# Fitting a helical minibinder to a BARD1 surface

A protein surface that mixes greasy helices with an exposed loop poses two chemical problems at once. Nonpolar side chains need partners of complementary shape, while polar groups need hydrogen bonds to replace those they lose to water on burial. The site in this study, on BRCA1-associated RING domain protein 1 (BARD1) from Geodia barretti, was such a mixture.

Target sequence: MQCQQWCNTRPALSRLIQLLSCPLCDSLMSDPCVLNNCNHHFCRRCIEWSISEKQASCPICLLPAWAKDVKSDRQIGTVIGCVSSMDSHILQGDDMEVLFLIL

The starting binder was a helical miniprotein of 83 residues: NIIEIVKEIKEVVKEILKDAPNGGDPAINKFLLALLFIIVINLRRRRRRRKKKKEDEEEEKILDEIIELYEKATKIIEEAAKK

A model of the two together, with the target as the first chain:
Amino acid sequence: MQCQQWCNTRPALSRLIQLLSCPLCDSLMSDPCVLNNCNHHFCRRCIEWSISEKQASCPICLLPAWAKDVKSDRQIGTVIGCVSSMDSHILQGDDMEVLFLIL
Amino acid sequence: NIIEIVKEIKEVVKEILKDAPNGGDPAINKFLLALLFIIVINLRRRRRRRKKKKEDEEEEKILDEIIELYEKATKIIEEAAKK
């Protein structure tokens, strides 16, 4: 059974989610942070781990980056929260129980 | 880039209004208004910072479009609440 109500919204929402996703973990950013020098965004855990355990640089543009350059972006965080909630609500309208063969 | 994110949010709002023209889902309505409100506040804040620089005509168009979408969404939600 396919849900028709959100057919136009779902692709647009997917593109927005991709823009708001962390390039290190490929999921919506958790505790989103920005690097001051290049303005690229990541999850706090992901970028702090990358800087401390891998390289002190931006994973995207390779400019030097240190822990002190990582700043929280609370407004993007609020946007992500709203987007995540809409995505979950629209997904509820889809019947994911197609996988009832499962299991 | 914040402008790309705002453009995609605008597109999502347009598609929501296309898929639910009668504004019948209270949960989606809440998130829609919250998103639009956040964007308006951010773009007005950026406009105040850039006024001396006279940049970005594109940002002014986007702000106007978002305000229009907010007014349209509010109207639809008010009409749905009367039912």
């Amino acid at each position: 059974m396919q849900c028709q109500q959100w057919c136009n919204t779902r692709p647009a929402l997917s593109r927005l989610i991709q823009l708001l996703s962390c390039p290190l973990c490929d999921s919506l950013m958790s505790d989103p942070c920005v690097l001051n020098n290049c303005n690229h965004h990541f999850c706090r855990r992901c970028i702090e781990w990358s800087i401390s355990e891998k390289q002190a640089s931006c994973p995207i543009c390779l400019l030097p980056a240190w822990a002190k350059d990582v700043k929280s972006d609370r407004q993007i965080g609020t946007v992500i929260g709203c987007v995540s909630s809409m995505d979950s609500h629209i997904l509820q309208g889809d019947d994911m129980e197609v996988l009832f063969l499962i299991l | 880039n914040i402008i790309e994110i705002v453009k995609e949010i605008k597109e999502v709002v347009k598609e929501i209004l296309k898929d639910a023209p009668n504004g019948g889902d209270p949960a989606i309505n809440k998130f829609l208004l919250a998103l639009l409100f956040i964007i308006v506040i951010n773009l007005r804040r950026r406009r105040r910072r850039r006024k001396k620089k006279k940049e970005d005509e594109e940002e002014e168009k986007i702000l106007d479009e978002i305000i229009e979408l907010y007014e349209k969404a509010t109207k639809i939600i008010e009409e749905a609440a009367k039912k």

Every structure and outcome described here was computed, so the statements about binding are predictions and not measurements. Each mutant was made from the current lead, the best design up to that point, and compared with it.

## 1. E8L

The substitution E8L left the ranking essentially unchanged, and the starting design remained the current lead. In the binder's first helix, Glu8 had formed a salt bridge with target Arg15 and rested against target Leu16 and Leu19. Leucine gave up the charge pair but still touched those residues, and binder Ile5 gained a contact with target Leu19. Added nonpolar contact may have offset the lost salt bridge.

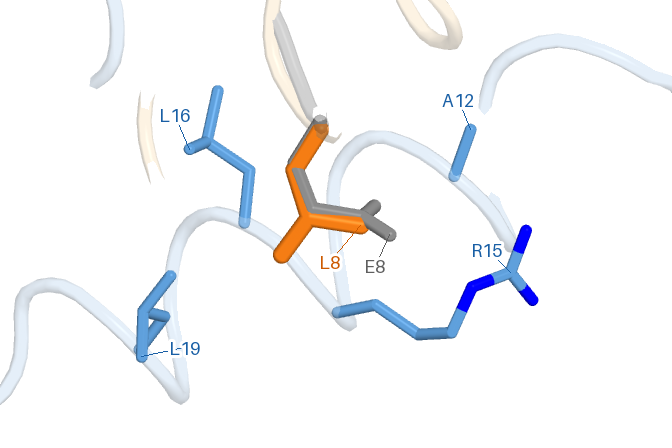
E8L beside target Ala12, Arg15, Leu16 and Leu19, with the old side chain in gray, the new one in orange and target residues in blue. These views use one predicted model apiece and draw its polar contacts as dashes; the discussion ignores those that don't recur across predictions.

## 2. D19T and L35Y

Together, D19T and L35Y produced a large predicted loss and were discarded. Binder Asp19, near the end of the first helix, had hydrogen-bonded to the backbone and side chains of target Asn8 and Thr9. Binder Leu35, in the second helix, had contacted target Val79 and Cys82. The mutant could not be placed reliably on the target. Removal of the carboxylate, crowding by the tyrosine ring, or both might have been responsible.

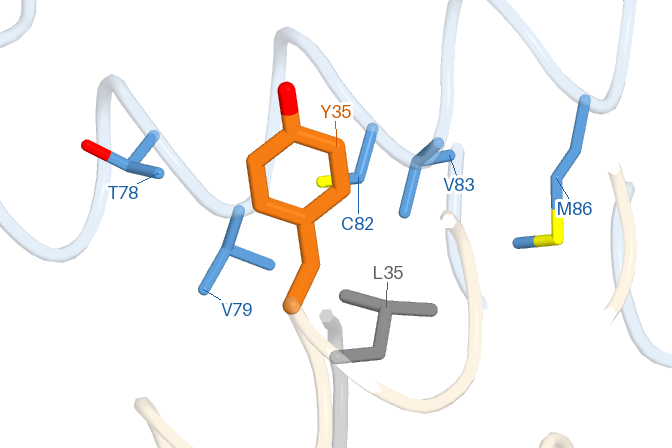
L35Y near target Val79, Cys82, Val83 and Met86, with the mutant laid onto the earlier design's pose.

## 3. D19N, D25S and R45D

The mutant carrying D19N, D25S and R45D ranked far lower, so the current lead stood. Besides changing binder Asp19, it replaced Asp25, a loop residue hydrogen-bonded to target His89, and reversed the charge of Arg45, a second-helix residue that grazed target Gln75. No dependable model of the complex emerged. Asparagine resembles aspartate in shape but is neutral and trades an acceptor oxygen for a donor group, which may have mattered, although this mutant did not isolate it.

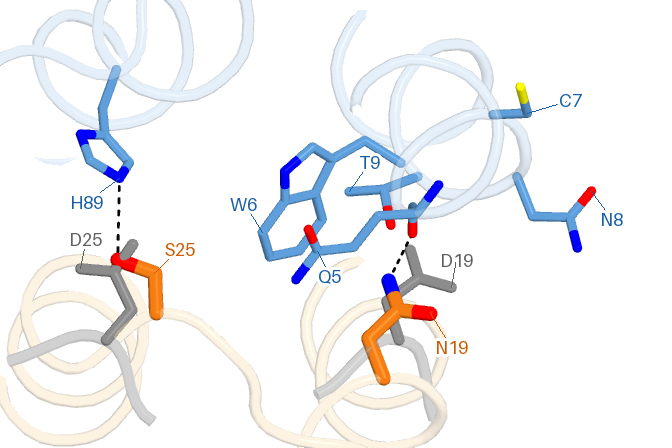
D19N and D25S with target Trp6, Asn8, Thr9 and His89.

## 4. E15T and D19M

Pairing E15T with D19M was computed to be strongly unfavorable, and neither was kept. Binder Glu15, one helical turn from Asp19, had lain against target Asn8 and Thr9 and made a backbone hydrogen bond to Thr9. The mutant's position on the target was too uncertain to assign contacts. Methionine could hardly have reproduced the hydrogen bonds of a carboxylate, and the beta-branched threonine might also have destabilized the helix.

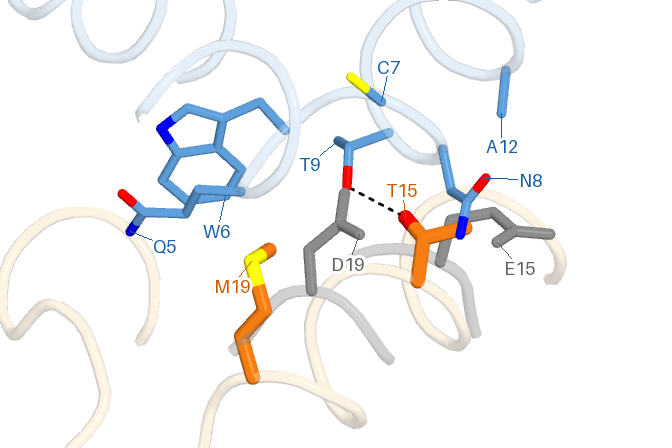
D19M and E15T with target Trp6, Asn8, Thr9 and Ala12.

## 5. D19L

On its own, D19L was far inferior by the score and was rejected. Leucine touched target Gln5 and Trp6 but lost the hydrogen bonds that aspartate had made to Asn8 and Thr9. Binder Glu15 and Ile16 also lost their backbone hydrogen bonds to target Thr9, and binder Lys18 parted from Asn8. This single substitution suggested that Asp19 organized a wider polar network, which a nonpolar side chain of similar size could not support.

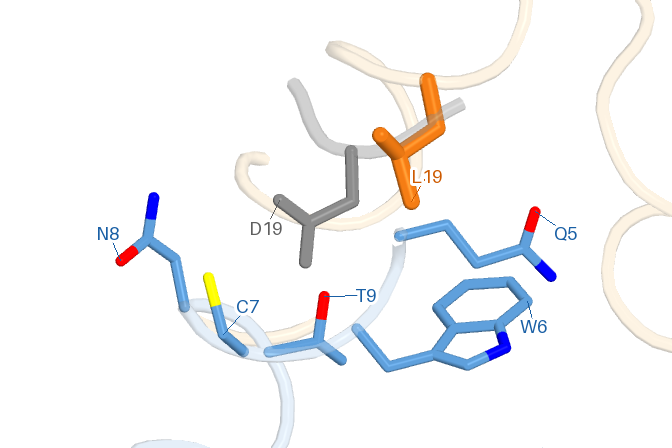
D19L beside the target segment from Gln5 to Thr9.

## 6. N42T

N42T brought a predicted gain, and the mutant became the current lead. Position 42 lay in the binder's second helix, where asparagine and threonine alike made only glancing contact with target Gln75. The contacts did not explain the improvement.

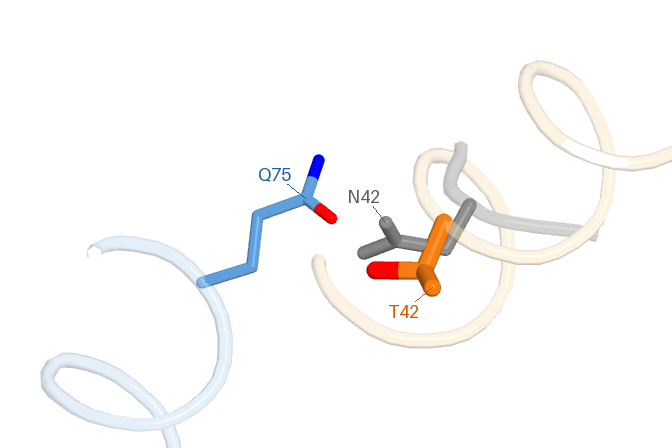
N42T next to target Gln75.

## 7. V12I, D19S and R45N

A large predicted loss followed from V12I, D19S and R45N, and the set was dropped. The binder shifted on the target. Its Ser19 only brushed target Gln5, Asn8 and Thr9, without aspartate's hydrogen bonds. In the first helix, Ile12 kept valine's contacts with target Ala12 and Leu16 but exchanged Leu13 for Arg15, while binder position 45 stayed marginal.

Target Arg15 now formed its salt bridge with binder Glu15 in place of Glu8, and binder Ile5 left target Leu20. The missing carboxylate at position 19 was a plausible cause, though the larger residue at 12 could have contributed.

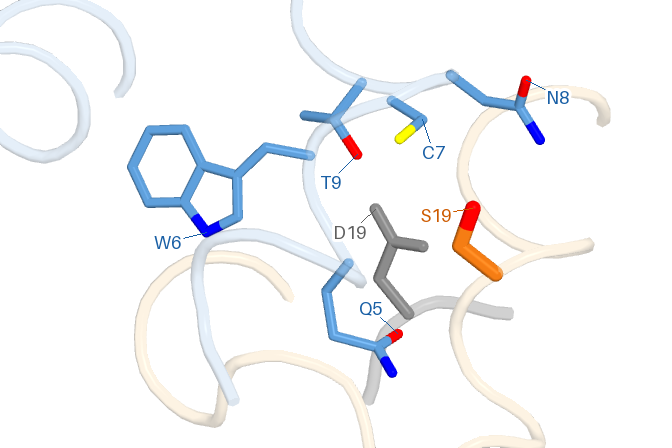
D19S with target Gln5, Trp6, Cys7, Asn8 and Thr9.

## 8. E71K

The charge reversal E71K was computed to be neutral and was not carried forward. Neither glutamate nor lysine at this position in the binder's third helix made a persistent contact with the target, which probably accounted for the indifference.

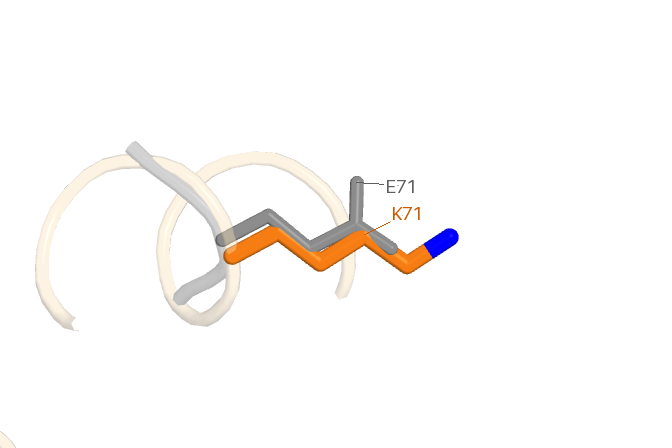
E71K, with no target residue near enough to be drawn.

## 9. F31V and L35I

With F31V and L35I, the binder ranked far lower, and the current lead was retained. In the second helix, Phe31 had covered target Ser85 and Met86, while Leu35 had reached Val79 and Val83 in the current lead's model. Val31 instead met target Cys82, Met86 and Leu99, and Ile35 met Cys82.

In the first helix, binder Ile5 lost target Leu20, and binder Glu8 no longer lay against Arg15 and Leu16. Reshaping one helix's contact face appeared to have disturbed the seating of its neighbor.

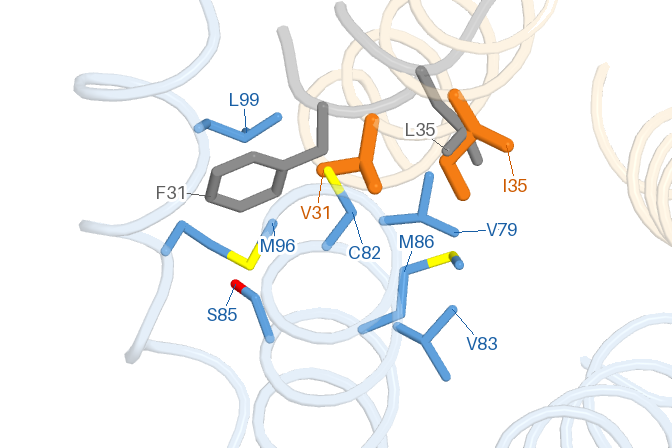
F31V and L35I among target Val79, Cys82, Val83, Ser85, Met86 and Leu99.

## 10. G23S, F31I and L35N

The combination of G23S, F31I and L35N was superior by the score and joined N42T in the current lead. In the binder's loop, Ser23 contacted target Trp6, where glycine had had no steady partner. Ile31 lay against target His89, away from phenylalanine's former partners. Asn35 left the target valines touched by leucine, settled against Cys82 and Met86, and hydrogen-bonded to Ser85.

Binder Leu32, itself unchanged, gained contacts with target Trp6, Met86 and Ile90, while binder Asp25 and Ala27 lost theirs with His89. The new hydrogen bond and the recruitment of Leu32 may have outweighed those losses, but no single substitution could be credited.

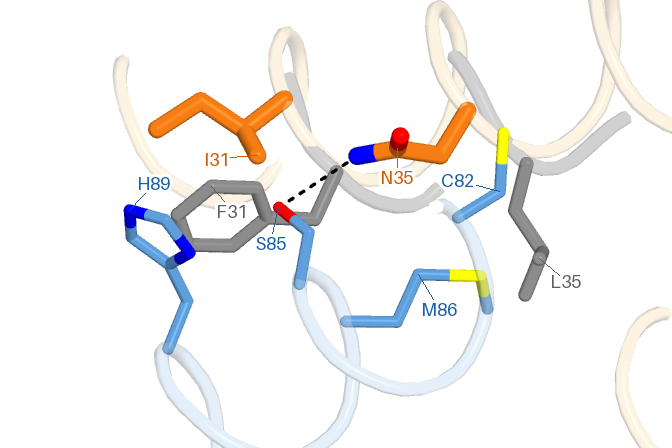
L35N and F31I with target Cys82, Ser85, Met86 and His89, the old binder being laid onto the new pose.

## 11. K18E, D19E and R46I

K18E, D19E and R46I together made no appreciable difference to the ranking and were not adopted. Binder Glu19 preserved the hydrogen bonds to target Asn8 and Thr9, although not the one to the Cys7 backbone. This suggested that a carboxylate mattered more than exact side-chain length. The neighboring binder position 18 lost only a faint contact with Asn8.

In the second helix, Ile46 stayed against target Gln75 but gave up arginine's salt bridge to Asp73 and its contact with Ile76. New hydrogen bonds, from binder Arg49 to target Gln75 and from the binder Ser23 backbone to target Gln5, may have compensated.

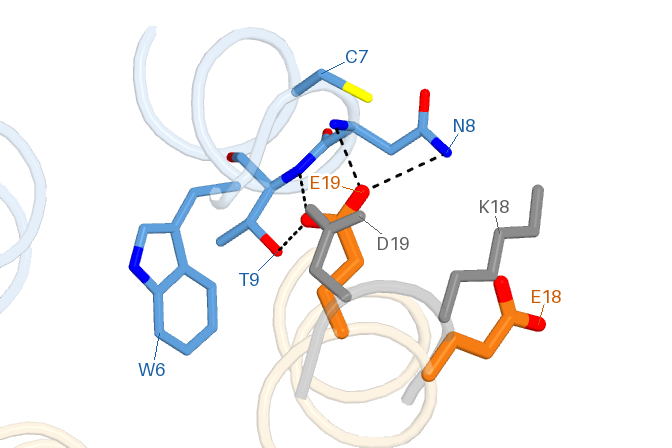
D19E and K18E beside target Trp6, Cys7, Asn8 and Thr9.

## 12. I28L

The I28L mutant ranked level with the current lead and did not replace it. Early in the binder's second helix, leucine kept isoleucine's contact with target Trp6 and added one with His89. Either isomer seemed adequate beside the indole ring, and the extra contact brought no clear predicted benefit.

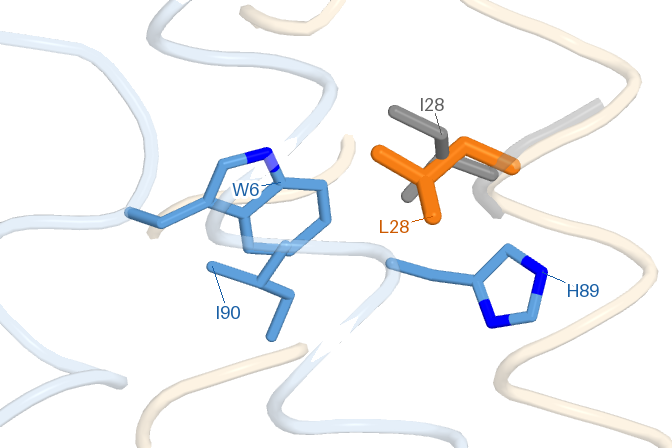
I28L with target Trp6, His89 and Ile90.

## 13. E15I and R46Y

Introducing E15I and R46Y was computed to be unfavorable, and both were set aside. Binder Tyr46 replaced the salt bridge to target Asp73 with hydrogen bonds to Asp73 and His41. Binder Ile15 still touched target Asn8 and Thr9 but lacked the backbone hydrogen bond to Thr9. Nearby, binder Val12 lost target Leu13 and Leu16, and binder Ile16 lost Trp6. Looser seating of the first helix may have cost more than tyrosine's new bonds supplied.

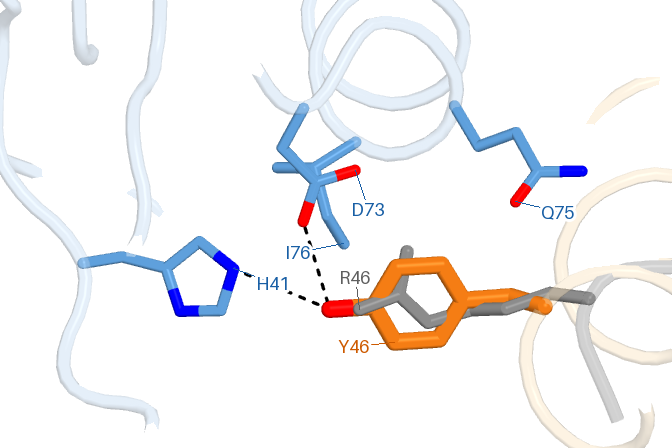
R46Y with target His41, Asp73, Gln75 and Ile76.

## 14. I5M, E8K and N22S

Neither a predicted gain nor a loss resulted from I5M, E8K and N22S, so the current lead was unchanged. All lay in the binder's first helix. Met5 kept isoleucine's contact with target Leu20 and extended to Leu19 and Ile76, while Ser22 lacked asparagine's light contact with target Gln5. Lys8 forfeited the salt bridge to target Arg15 but remained against Leu16 and Leu19. As with E8L, the hydrocarbon portion of this side chain appeared more useful than its charge.

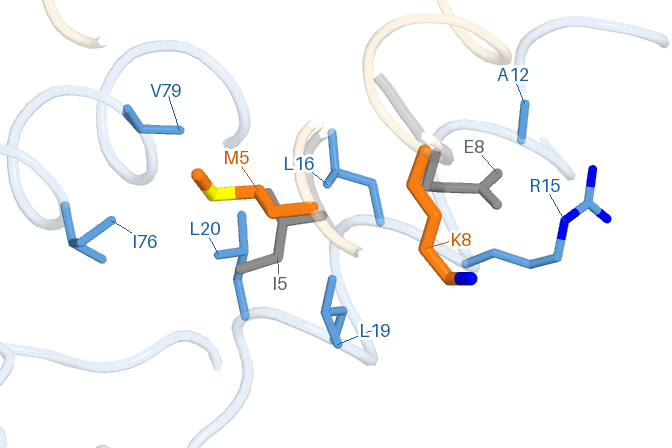
E8K and I5M near target Arg15, Leu16, Leu19, Leu20 and Ile76.

## 15. E4K and R49M

The pair E4K and R49M was about equivalent by the score and was not retained. In the first helix, Lys4 leaned on target Leu19 as glutamate had. In the second, Met49 skimmed target Gln75 as arginine had. Neither contact involved a charged partner, which may explain why the changes in charge were tolerated.

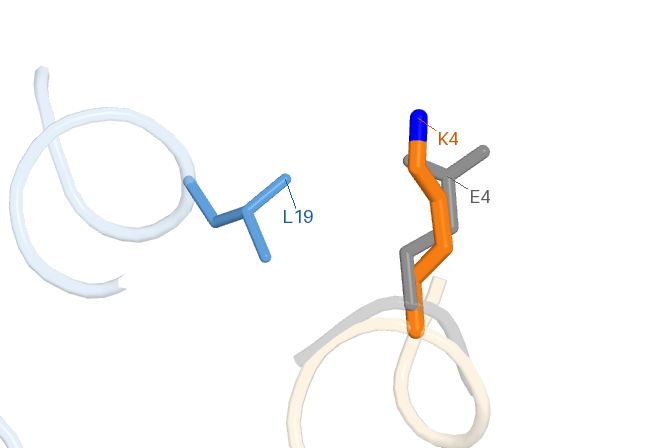
E4K beside target Leu19.

## 16. V12K

V12K caused a large predicted loss and was discarded. Binder Val12 had nestled among target Ala12, Leu13 and Leu16, whereas the lysine mutant yielded no trustworthy arrangement of the complex. A long, charged side chain probably could not enter this nonpolar patch without crowding it or shedding water at a high energetic cost.

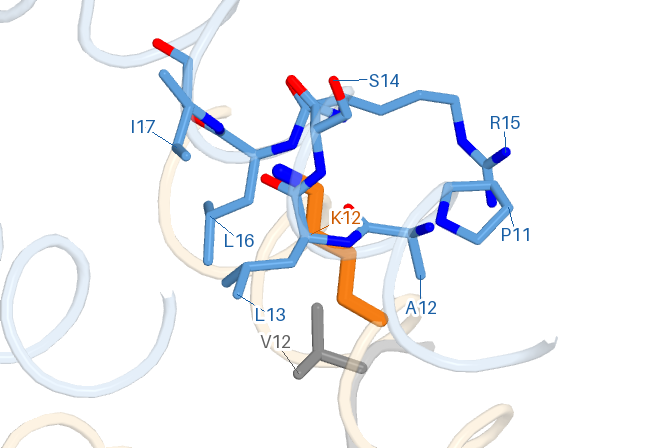
V12K near target Ala12, Leu13 and Leu16, with the mutant laid onto the earlier design's pose.

## 17. I2M and L36I

The mutant with I2M and L36I ranked higher and became the current lead. At the start of the first helix, Met2 made firm contact with target Ile76, which isoleucine had scarcely reached. In the second helix, Ile36 touched target Met86 more lightly than leucine had. Methionine's longer reach offered a plausible explanation, but the substitutions were not tested separately.

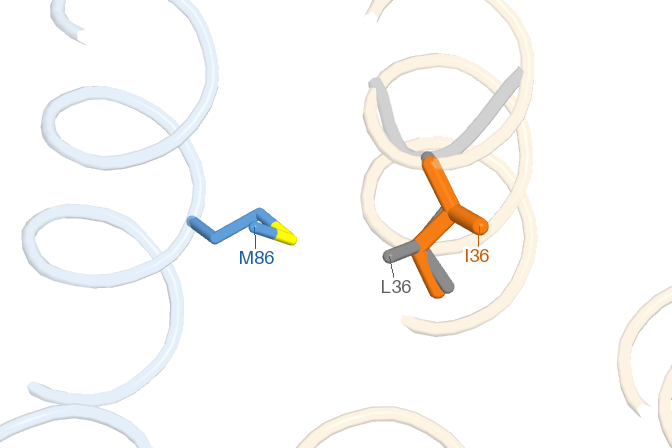
L36I next to target Met86.

## The resulting design and the preferences of the site

The best design overall carried I2M, G23S, F31I, L35N, L36I and N42T. It ranked far higher than the starting binder, and its interface was predicted with confidence.

Final sequence: NMIEIVKEIKEVVKEILKDAPNSGDPAINKILLANIFIIVITLRRRRRRRKKKKEDEEEEKILDEIIELYEKATKIIEEAAKK

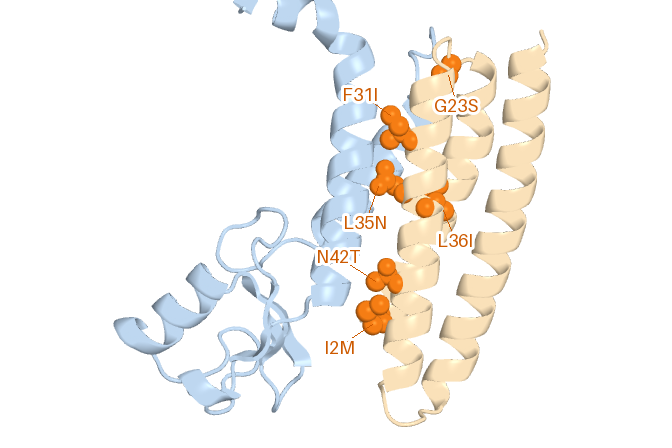
The whole final complex, with the target in pale blue, the binder in pale orange and side chains that differ from the start as orange spheres.

The predictions most clearly favored two features of the binder's first helix. One was a carboxylate at position 19, aspartate or apparently glutamate, hydrogen-bonded to target Asn8 and Thr9. The other was a compact nonpolar residue, valine, at position 12 against target Ala12, Leu13 and Leu16. Nonpolar side chains at binder positions 2, 5 and 9 extended this face to target Ile76, Leu20 and Leu16.

Along the loop and second helix, the favored arrangement placed binder Ser23, an aliphatic residue at 28 and Leu32 around target Trp6, with Ile31 against target His89 and Asn35 bonded to target Ser85. Ser23, Ile31 and Asn35 were supported only as a set. Binder Ile38, Ile39 and Leu43 covered the patch formed by target Val79 and Cys82, and threonine was preferred to asparagine at binder position 42.

The models argued against neutral residues at binder position 19, lysine at 12, and the pairs F31V with L35I and E15I with R46Y. Peripheral charges could be varied, and the salt bridges to target Arg15 and Asp73 each appeared replaceable. Above all, the predictions favored a binder that met the target's Asn8 and Thr9 with a carboxylate while keeping nonpolar side chains closely fitted to its helices.